The target is the ribonuclease P protein component from Clostridia: MVMKKTKMLKKNYEFKKVLTKGKCFSGKYIMAFIQKNNSKRLNFLGLAISTKVCKAVGRNRLKRLIRESYLLEESKIPEGYSIVFLWNKREKPENAYFKNIYDDVKKIFSKAELYSEKG

The starting antibody Fv, with each chain numbered sequentially, is: VH: QVQLVQSGAEVKKPGSSVKVSCKASGGTSDLYFYHWVRQAPGQGLEYLGYIHPYIDFINYNEKFKGRVTITADKSTSTAYMELSSLRSEDTAVYYCARLELTSSDEPPDYWGQGTMVTVSS VL: DVVMTQSPLSLPVTLGQPASISCRSSQSDTSPLSPDGLYWFQQRPGQSPRRLIYKISNRDSGVPDRFSGSGSGTDFTLKISRVEAEDVGVYYCMQDFQEPGTFGQGTKLEIK

Folding the sequences together gives this model.
């Protein structure tokens, strides 16, 4: 079990709901659309990287970096949020590595005011 | 300010295809969905589908079953809708729209001016 | 598909009087992902549609406060507290509960 309180988004329409209604917060390499969801107990996580950013192997690498960064922060943020991460197309995928993606996730969550005083 | 400018009116024969363009101007972000909606003369609105140009998410109303194709060219900020195997029932004004739900710096929805497509023998 | 049923289809109203438009969906939005995908659009004569209300009750920027949306489950209402001449047009509800998005038949608002 990789995630304790988070389910992955799978279908395009699930991404659409978050991308249409969420607020956008940016780091240098990634950005996220974040909104409250109808579930009080779960987060939902989507990783959406265009096929035009890089090939499948590269996209899977970027998704892993984001997912692992999210996992480290999952317990520090509240439940009931849906989050879709996107790649910033102005940045080259080759420049992504764990530390800079993790720093971006923390920056994004800070901007979205998801870190609570605990507590 | 965002403006959506659609291609001009078209008259088509049954069985042919039409491709309507929708160009966004005014420094538009491709982080939003572009939707396609049509309206037959004297009738209500009917949803065709959408595209998210940034992540290439596309969906179509199943009613059109393989006749509709929605694409986007991010370099020109232009979305396209192509409808094939045209029938007289496809006579309608076709709208593109960008629908946004942000609470701060994002503007309200934007609609193109509409493109009249007339299908007649 | 989710069927959206509007009532009335024709709504003549005296200037300054309230108007109320009903919209009923064949299904409710049970998605745990995001809130209520129920919208109201206005189409003035000869113009493109314009969104008035999103998420059942939230007014878009620039929409007068005389417009209000309400409802839950499968029953939704658009109200105009005092109809003005510029409010003439056709009003549509739309659902985004599930794909494809679908519109009601429209309610034509006219001044008596």
């Amino acid at each position: 079990m990789v995630m304790k309180k988070t389910k992955m988004l799978k279908k395009n329409y699930e991404f659409k709901k978050v991308l249409t209604k969420g607020k956008c917060f940016s780091g240098k390499y990634i950005m996220a659309f974040i909104q409250k969801n109808n579930s009080k107990r779960l987060n939902f996580l989507g990783l959406a990287i265009s096929t035009k950013v890089c090939k499948a192997v590269g996209r899977n690498r970027l998704k892993r970096l984001i997912r692992e960064s999210y996992l480290l922060e999952e317990s520090k943020i509240p439940e009931g949020y849906s989050i879709v991460f996107l790649w910033n197309k102005r940045e080259k995928p080759e420049n992504a590595y764990f530390k800079n993606i993790y720093d971006d996730v923390k920056k994004i969550f800070s901007k979205a005011e998801l870190y609570s005083e605990k507590g | 300010q965002v403006q959506l400018v659609q291609s001009g009116a078209e008259v088509k024969k049954p069985g042919s295809s039409v491709k309507v363009s929708c160009k966004a101007s005014g420094g538009t972000s491709d982080l939003y969905f572009y939707h396609w909606v049509r309206q037959a003369p004297g009738q209500g609105l009917e949803y065709l589908g959408y595209i998210h140009p940034y992540i290439d998410f596309i969906n179509y109303n199943e009613k059109f079953k393989g006749r509709v194709t929605i694409t986007a060219d991010k370099s020109t900020s232009t979305a396209y809708m192509e409808l094939s195997s045209l029938r007289s029932e496809d006579t309608a004004v076709y709208y593109c729209a960008r629908l946004e739900l942000t609470s701060s710096d994002e503007p309200p929805d934007y609609w193109g001016q509409g493109t009249m497509v007339t299908v007649s023998s | 598909d989710v069927v959206m049923t509007q009532s009335p289809l024709s709504l003549p109203v005296t200037l300054g009087q309230p108007a109320s438009i009903s919209c009923r969906s064949s299904q409710s939005d049970t998605s745990p992902l995001s809130p209520d995908g129920l919208y109201w659009f206005q189409q003035r004569p000869g113009q493109s549609p314009r969104r008035l209300i999103y998420k059942i009750s939230n007014r878009d920027s620039g929409v007068p406060d005389r417009f209000s949306g309400s409802g839950s489950g499968t029953d939704f209402t658009l109200k105009i507290s005092r109809v003005e001449a510029e409010d003439v047009g056709v009003y549509y509800c739309m659902q985004d509960f599930q794909e494809p998005g679908t519109f009601g038949q429209g309610t034509k608002l006219e001044i008596k």

All structures and binding effects here are computed predictions that no experiment has checked.

What does swapping S to Y at light-chain position 34, in CDR-L1, do? The variant ranks lower. The serine's backbone hydrogen-bonds to target N38, while the tyrosine cannot be placed reliably. Its bulk may disturb that part of the loop.

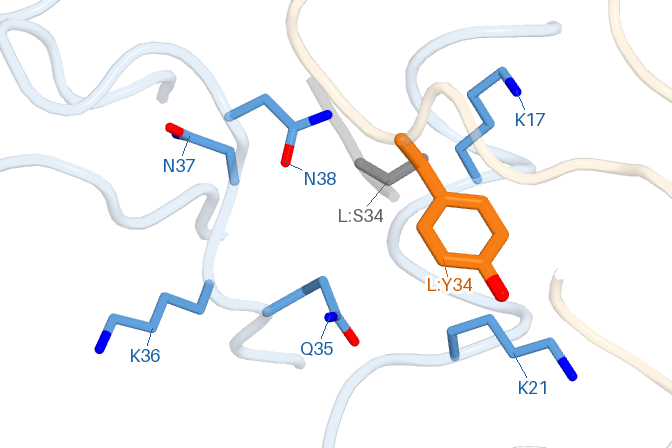
Light-chain S to Y at position 34, with the old side chain gray, the new one orange, and target residues including K21, Q35 and N38 blue. Dashes in these pictures mark polar contacts in a single prediction; only those that persist from model to model count as bonds in the text.

How about I to V at heavy-chain position 58 (CDR-H2) with D to Y at light-chain position 29 (CDR-L1)? This is a far poorer predicted binder. The isoleucine only grazes target N12, but the aspartate forms a salt bridge with target K17. Losing that charge is the likelier cause, though the swaps are not separated and their new contacts are uncertain.

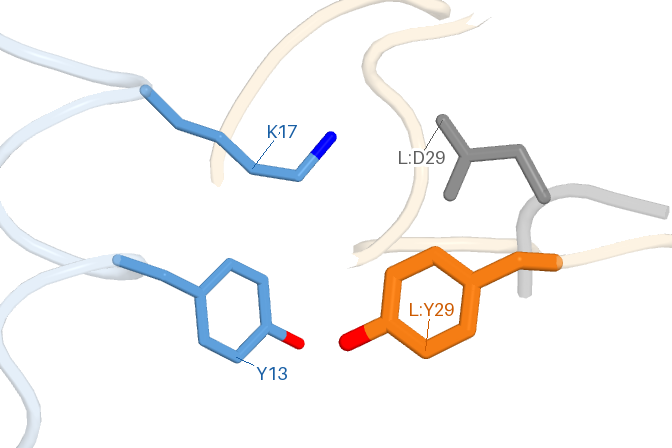
Light-chain D to Y at position 29, overlaid on the parent's pose beside target Y13 and K17.

What follows from F to E at heavy-chain position 33 (CDR-H1) plus E to S at light-chain position 99 (CDR-L3)? The pair ranks far lower. The phenylalanine lies against target K16 and L19, and the original glutamate against target Y13. Neither replacement has a dependable placement, and both plausibly offer less packing surface.

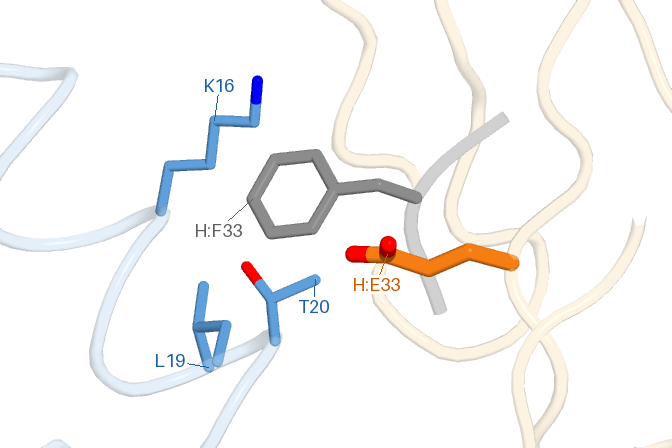
Heavy-chain F to E at position 33, with target K16, L19 and T20.

Does Y to L at heavy-chain position 54, in CDR-H2, help or hurt? It comes out behind in the prediction. The tyrosine rests on target L86, W87 and K89 and hydrogen-bonds to the backbone of the latter two. Leucine's position is unresolved, but it has neither the ring nor the hydroxyl for that double role.

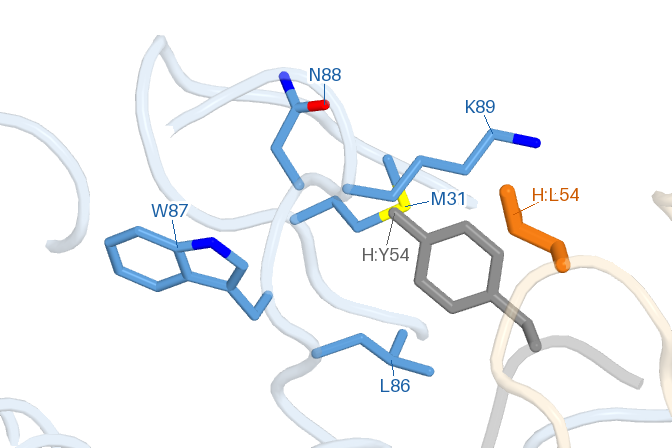
Heavy-chain Y to L at position 54, near target L86, W87 and K89.

Where does D to W at light-chain position 96, in CDR-L3, land? It ranks far below the parent sequence. The aspartate's backbone hydrogen-bonds to target K17. The model cannot settle the tryptophan, whose large ring may not fit here.

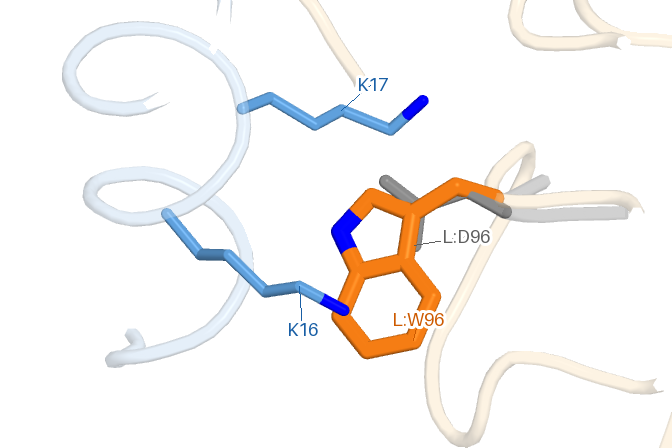
Light-chain D to W at position 96, overlaid on the parent's pose beside target K16 and K17.

What about Y to R at heavy-chain position 54? The result is a poorer predicted binder, with no clear placement for the arginine. Since a polar and a nonpolar replacement both fall short, the patch around target W87 seems to prefer tyrosine's combination of flat surface and hydrogen bonding.

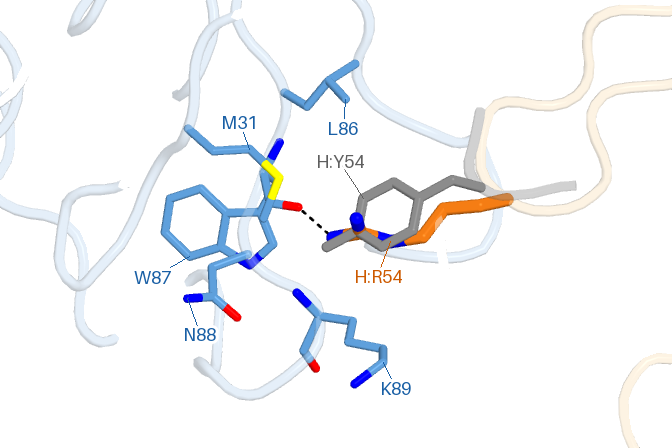
Heavy-chain Y to R at position 54, near target L86, W87 and K89.

How does P to H at heavy-chain position 107, in CDR-H3, fare? It ranks higher and becomes the parent sequence. Neither residue touches the target consistently, so direct contacts do not explain the gain. Elsewhere, light-chain S34 gains a hydrogen bond to target Q35, while light-chain S31 and S34 lose their backbone bonds to target N38.

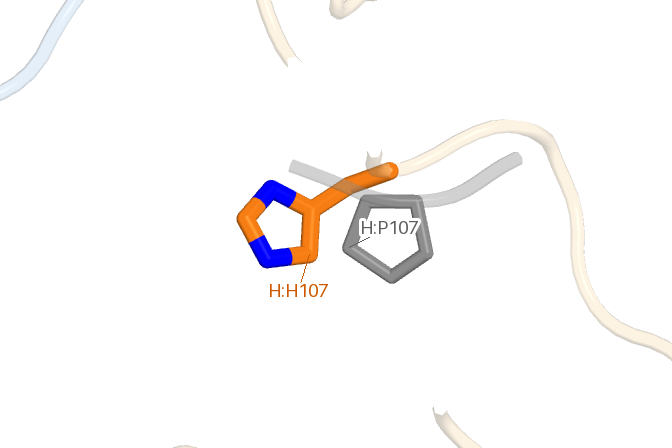
Heavy-chain P to H at position 107, with no target residue near enough to draw.

What happens with heavy-chain F to P at position 33 and E to I at position 100, in CDR-H1 and CDR-H3? The prediction puts this variant far behind. Proline meets target T20 instead of covering K16 and L19, while position 100 just brushes T20 either way. Heavy-chain I55 shifts from target A48 to L19, and light-chain E99 leaves target Y13. The missing aromatic ring is a plausible cause, but is not tested alone.

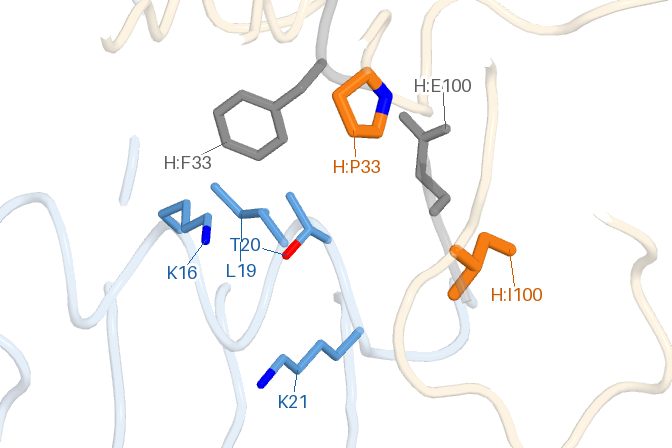
Heavy-chain F to P at position 33 and E to I at position 100, with target K16, L19, T20 and K21.

And light-chain S to Q at position 31 (CDR-L1) with F to V at position 97 (CDR-L3)? Together they rank much lower. Both original residues lightly touch target K17, and the phenylalanine also skims target Y13. With neither replacement reliably located, such faint contacts leave the large drop unexplained.

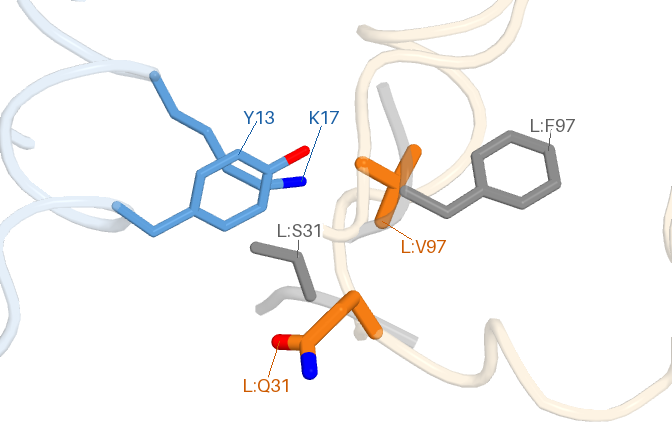
Light-chain S to Q at position 31 and F to V at position 97, overlaid on the parent's pose beside target Y13 and K17.

What does E to L at light-chain position 99 do alone? It gives a much poorer predicted binder. The glutamate sits against target Y13, and the leucine's contacts are uncertain. Nonpolar surface apparently is not enough, perhaps because an acidic residue suits this lysine-rich target helix.

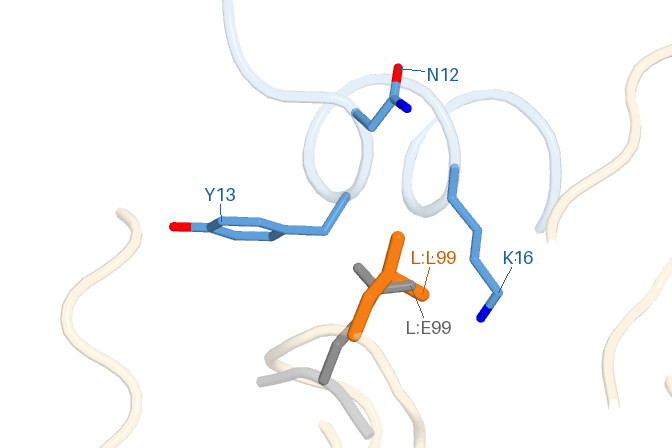
Light-chain E to L at position 99, with target N12, Y13 and K16.

How do light-chain P to N at position 32 (CDR-L1) and D to L at position 96 work together? They come out far behind in the prediction. The proline nestles against target F44 and shares a backbone hydrogen bond with target N38. In this parent, the aspartate bonds through its backbone to target Y13 and K17 and forms a salt bridge with K21. Neither new residue is placed with confidence, and lost loop rigidity or lost charge could each contribute.

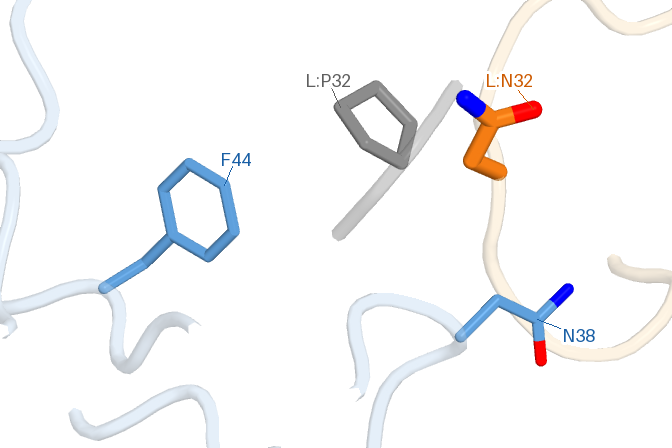
Light-chain P to N at position 32, overlaid on the parent's pose beside target N38 and F44.

What comes of D to E at heavy-chain position 30 (CDR-H1) with G to D at light-chain position 101 (CDR-L3)? This is a better predicted binder, and both swaps join the parent sequence. Heavy-chain position 30 loses its salt bridge to target K89, while light-chain D101 makes one to target K16 where glycine had no steady contact. Target N38 gains hydrogen bonds from light-chain S34 and D36 but loses packing from light-chain P35. The new charge pair may drive the gain, although neither swap is isolated.

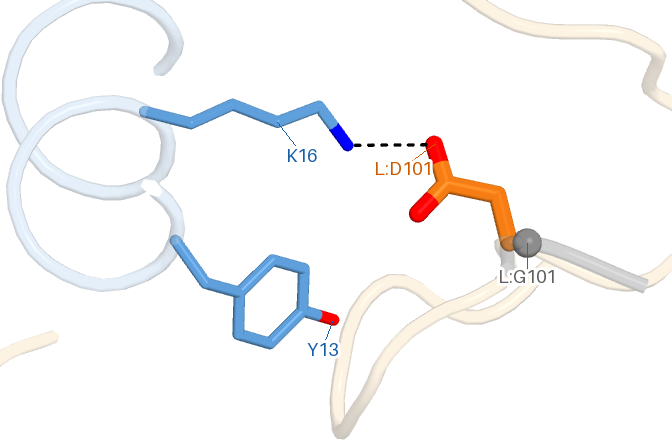
Light-chain G to D at position 101, with target Y13 and K16.

Does F to L at heavy-chain position 57, in CDR-H2, matter? The ranking is about level, so the parent sequence stays. Leucine keeps the contact with target N12 and drops the one with F15, suggesting that the ring is dispensable. The light chain adds packing against target K17, N37 and N38 but loses a hydrogen bond to N38.

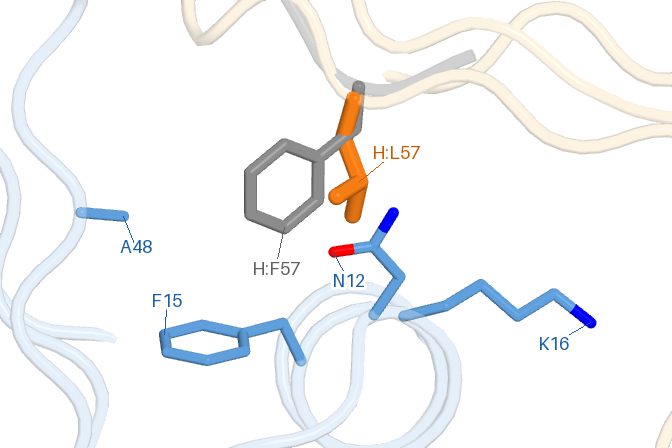
Heavy-chain F to L at position 57, with target N12, F15, K16 and A48.

What about D to Q at neighboring heavy-chain position 56? Predicted binding hardly changes, and the swap is not kept. The aspartate hydrogen-bonds to target S50, whereas glutamine makes no lasting contact. Heavy-chain Y54 may compensate, as it picks up packing and a hydrogen bond with S50 while releasing its bond to the backbone of target K89.

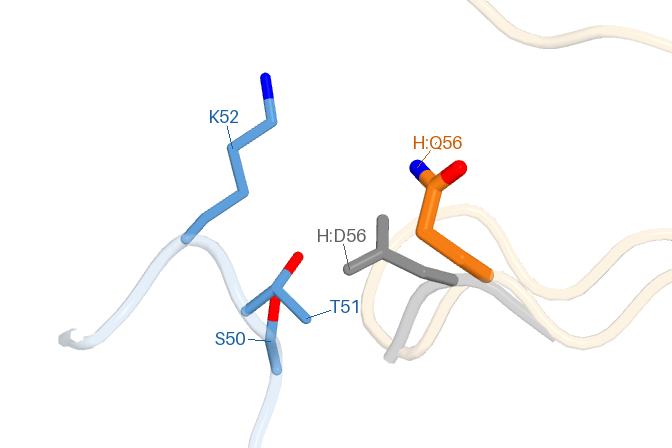
Heavy-chain D to Q at position 56, with target S50, T51 and K52.

How does H to F at heavy-chain position 52, also in CDR-H2, compare? It ranks far higher and is carried forward. Histidine scarcely reaches target L19, but phenylalanine presses against both L19 and L86, a nonpolar patch that likely prefers the more hydrophobic ring. In the heavy chain, E30 gains a salt bridge to target R90, F33 and I55 gain packing against target T20 and S50 respectively, and K74 no longer sits near the like charge of target K52. Heavy-chain L101 gives up its backbone bond to target T20 and its packing against K21.

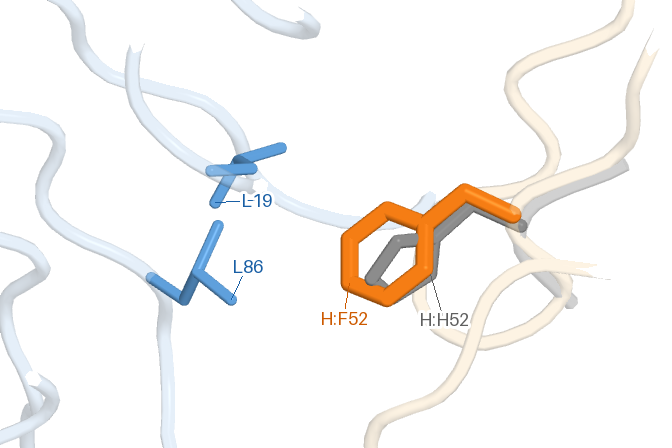
Heavy-chain H to F at position 52, with target L19 and L86.

The best design overall, a far better predicted binder than the start, is: VH: QVQLVQSGAEVKKPGSSVKVSCKASGGTSELYFYHWVRQAPGQGLEYLGYIFPYIDFINYNEKFKGRVTITADKSTSTAYMELSSLRSEDTAVYYCARLELTSSDEHPDYWGQGTMVTVSS VL: DVVMTQSPLSLPVTLGQPASISCRSSQSDTSPLSPDGLYWFQQRPGQSPRRLIYKISNRDSGVPDRFSGSGSGTDFTLKISRVEAEDVGVYYCMQDFQEPDTFGQGTKLEIK

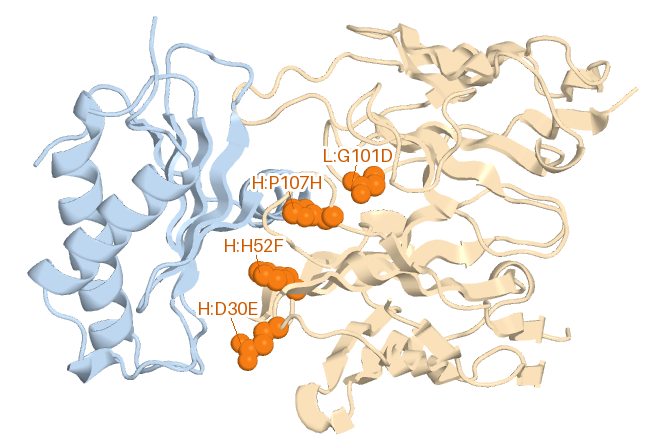
The final complex, with the target pale blue, the binder pale orange, and side chains that differ from the start as orange spheres.

This design carries heavy-chain E30, F52 and H107 and light-chain D101. In its confidently modeled interface, heavy-chain H107 now lies against target T20 and hydrogen-bonds to the backbone of target G22.

The predictions favor aromatic heavy-chain residues over the surface around target L19 and L86: phenylalanine at 52, tyrosine at 54 and, judging from paired swaps, phenylalanine at 33. In the light chain they favor acidic residues facing the target's basic helix, with D29, D96 and D101 pairing with target K17, K21 and K16 respectively, and E99 resting on target Y13. Light-chain P32 and L33 add nonpolar packing against target F44, next to a small, hydrogen-bonding serine at 34.

Heavy-chain positions 56 and 57 tolerate glutamine and leucine respectively. The predictions argue against removing the rings at heavy-chain 33 and 54, trading the light-chain acids for hydrophobic residues, or putting bulky aromatics at light-chain 34 and 96.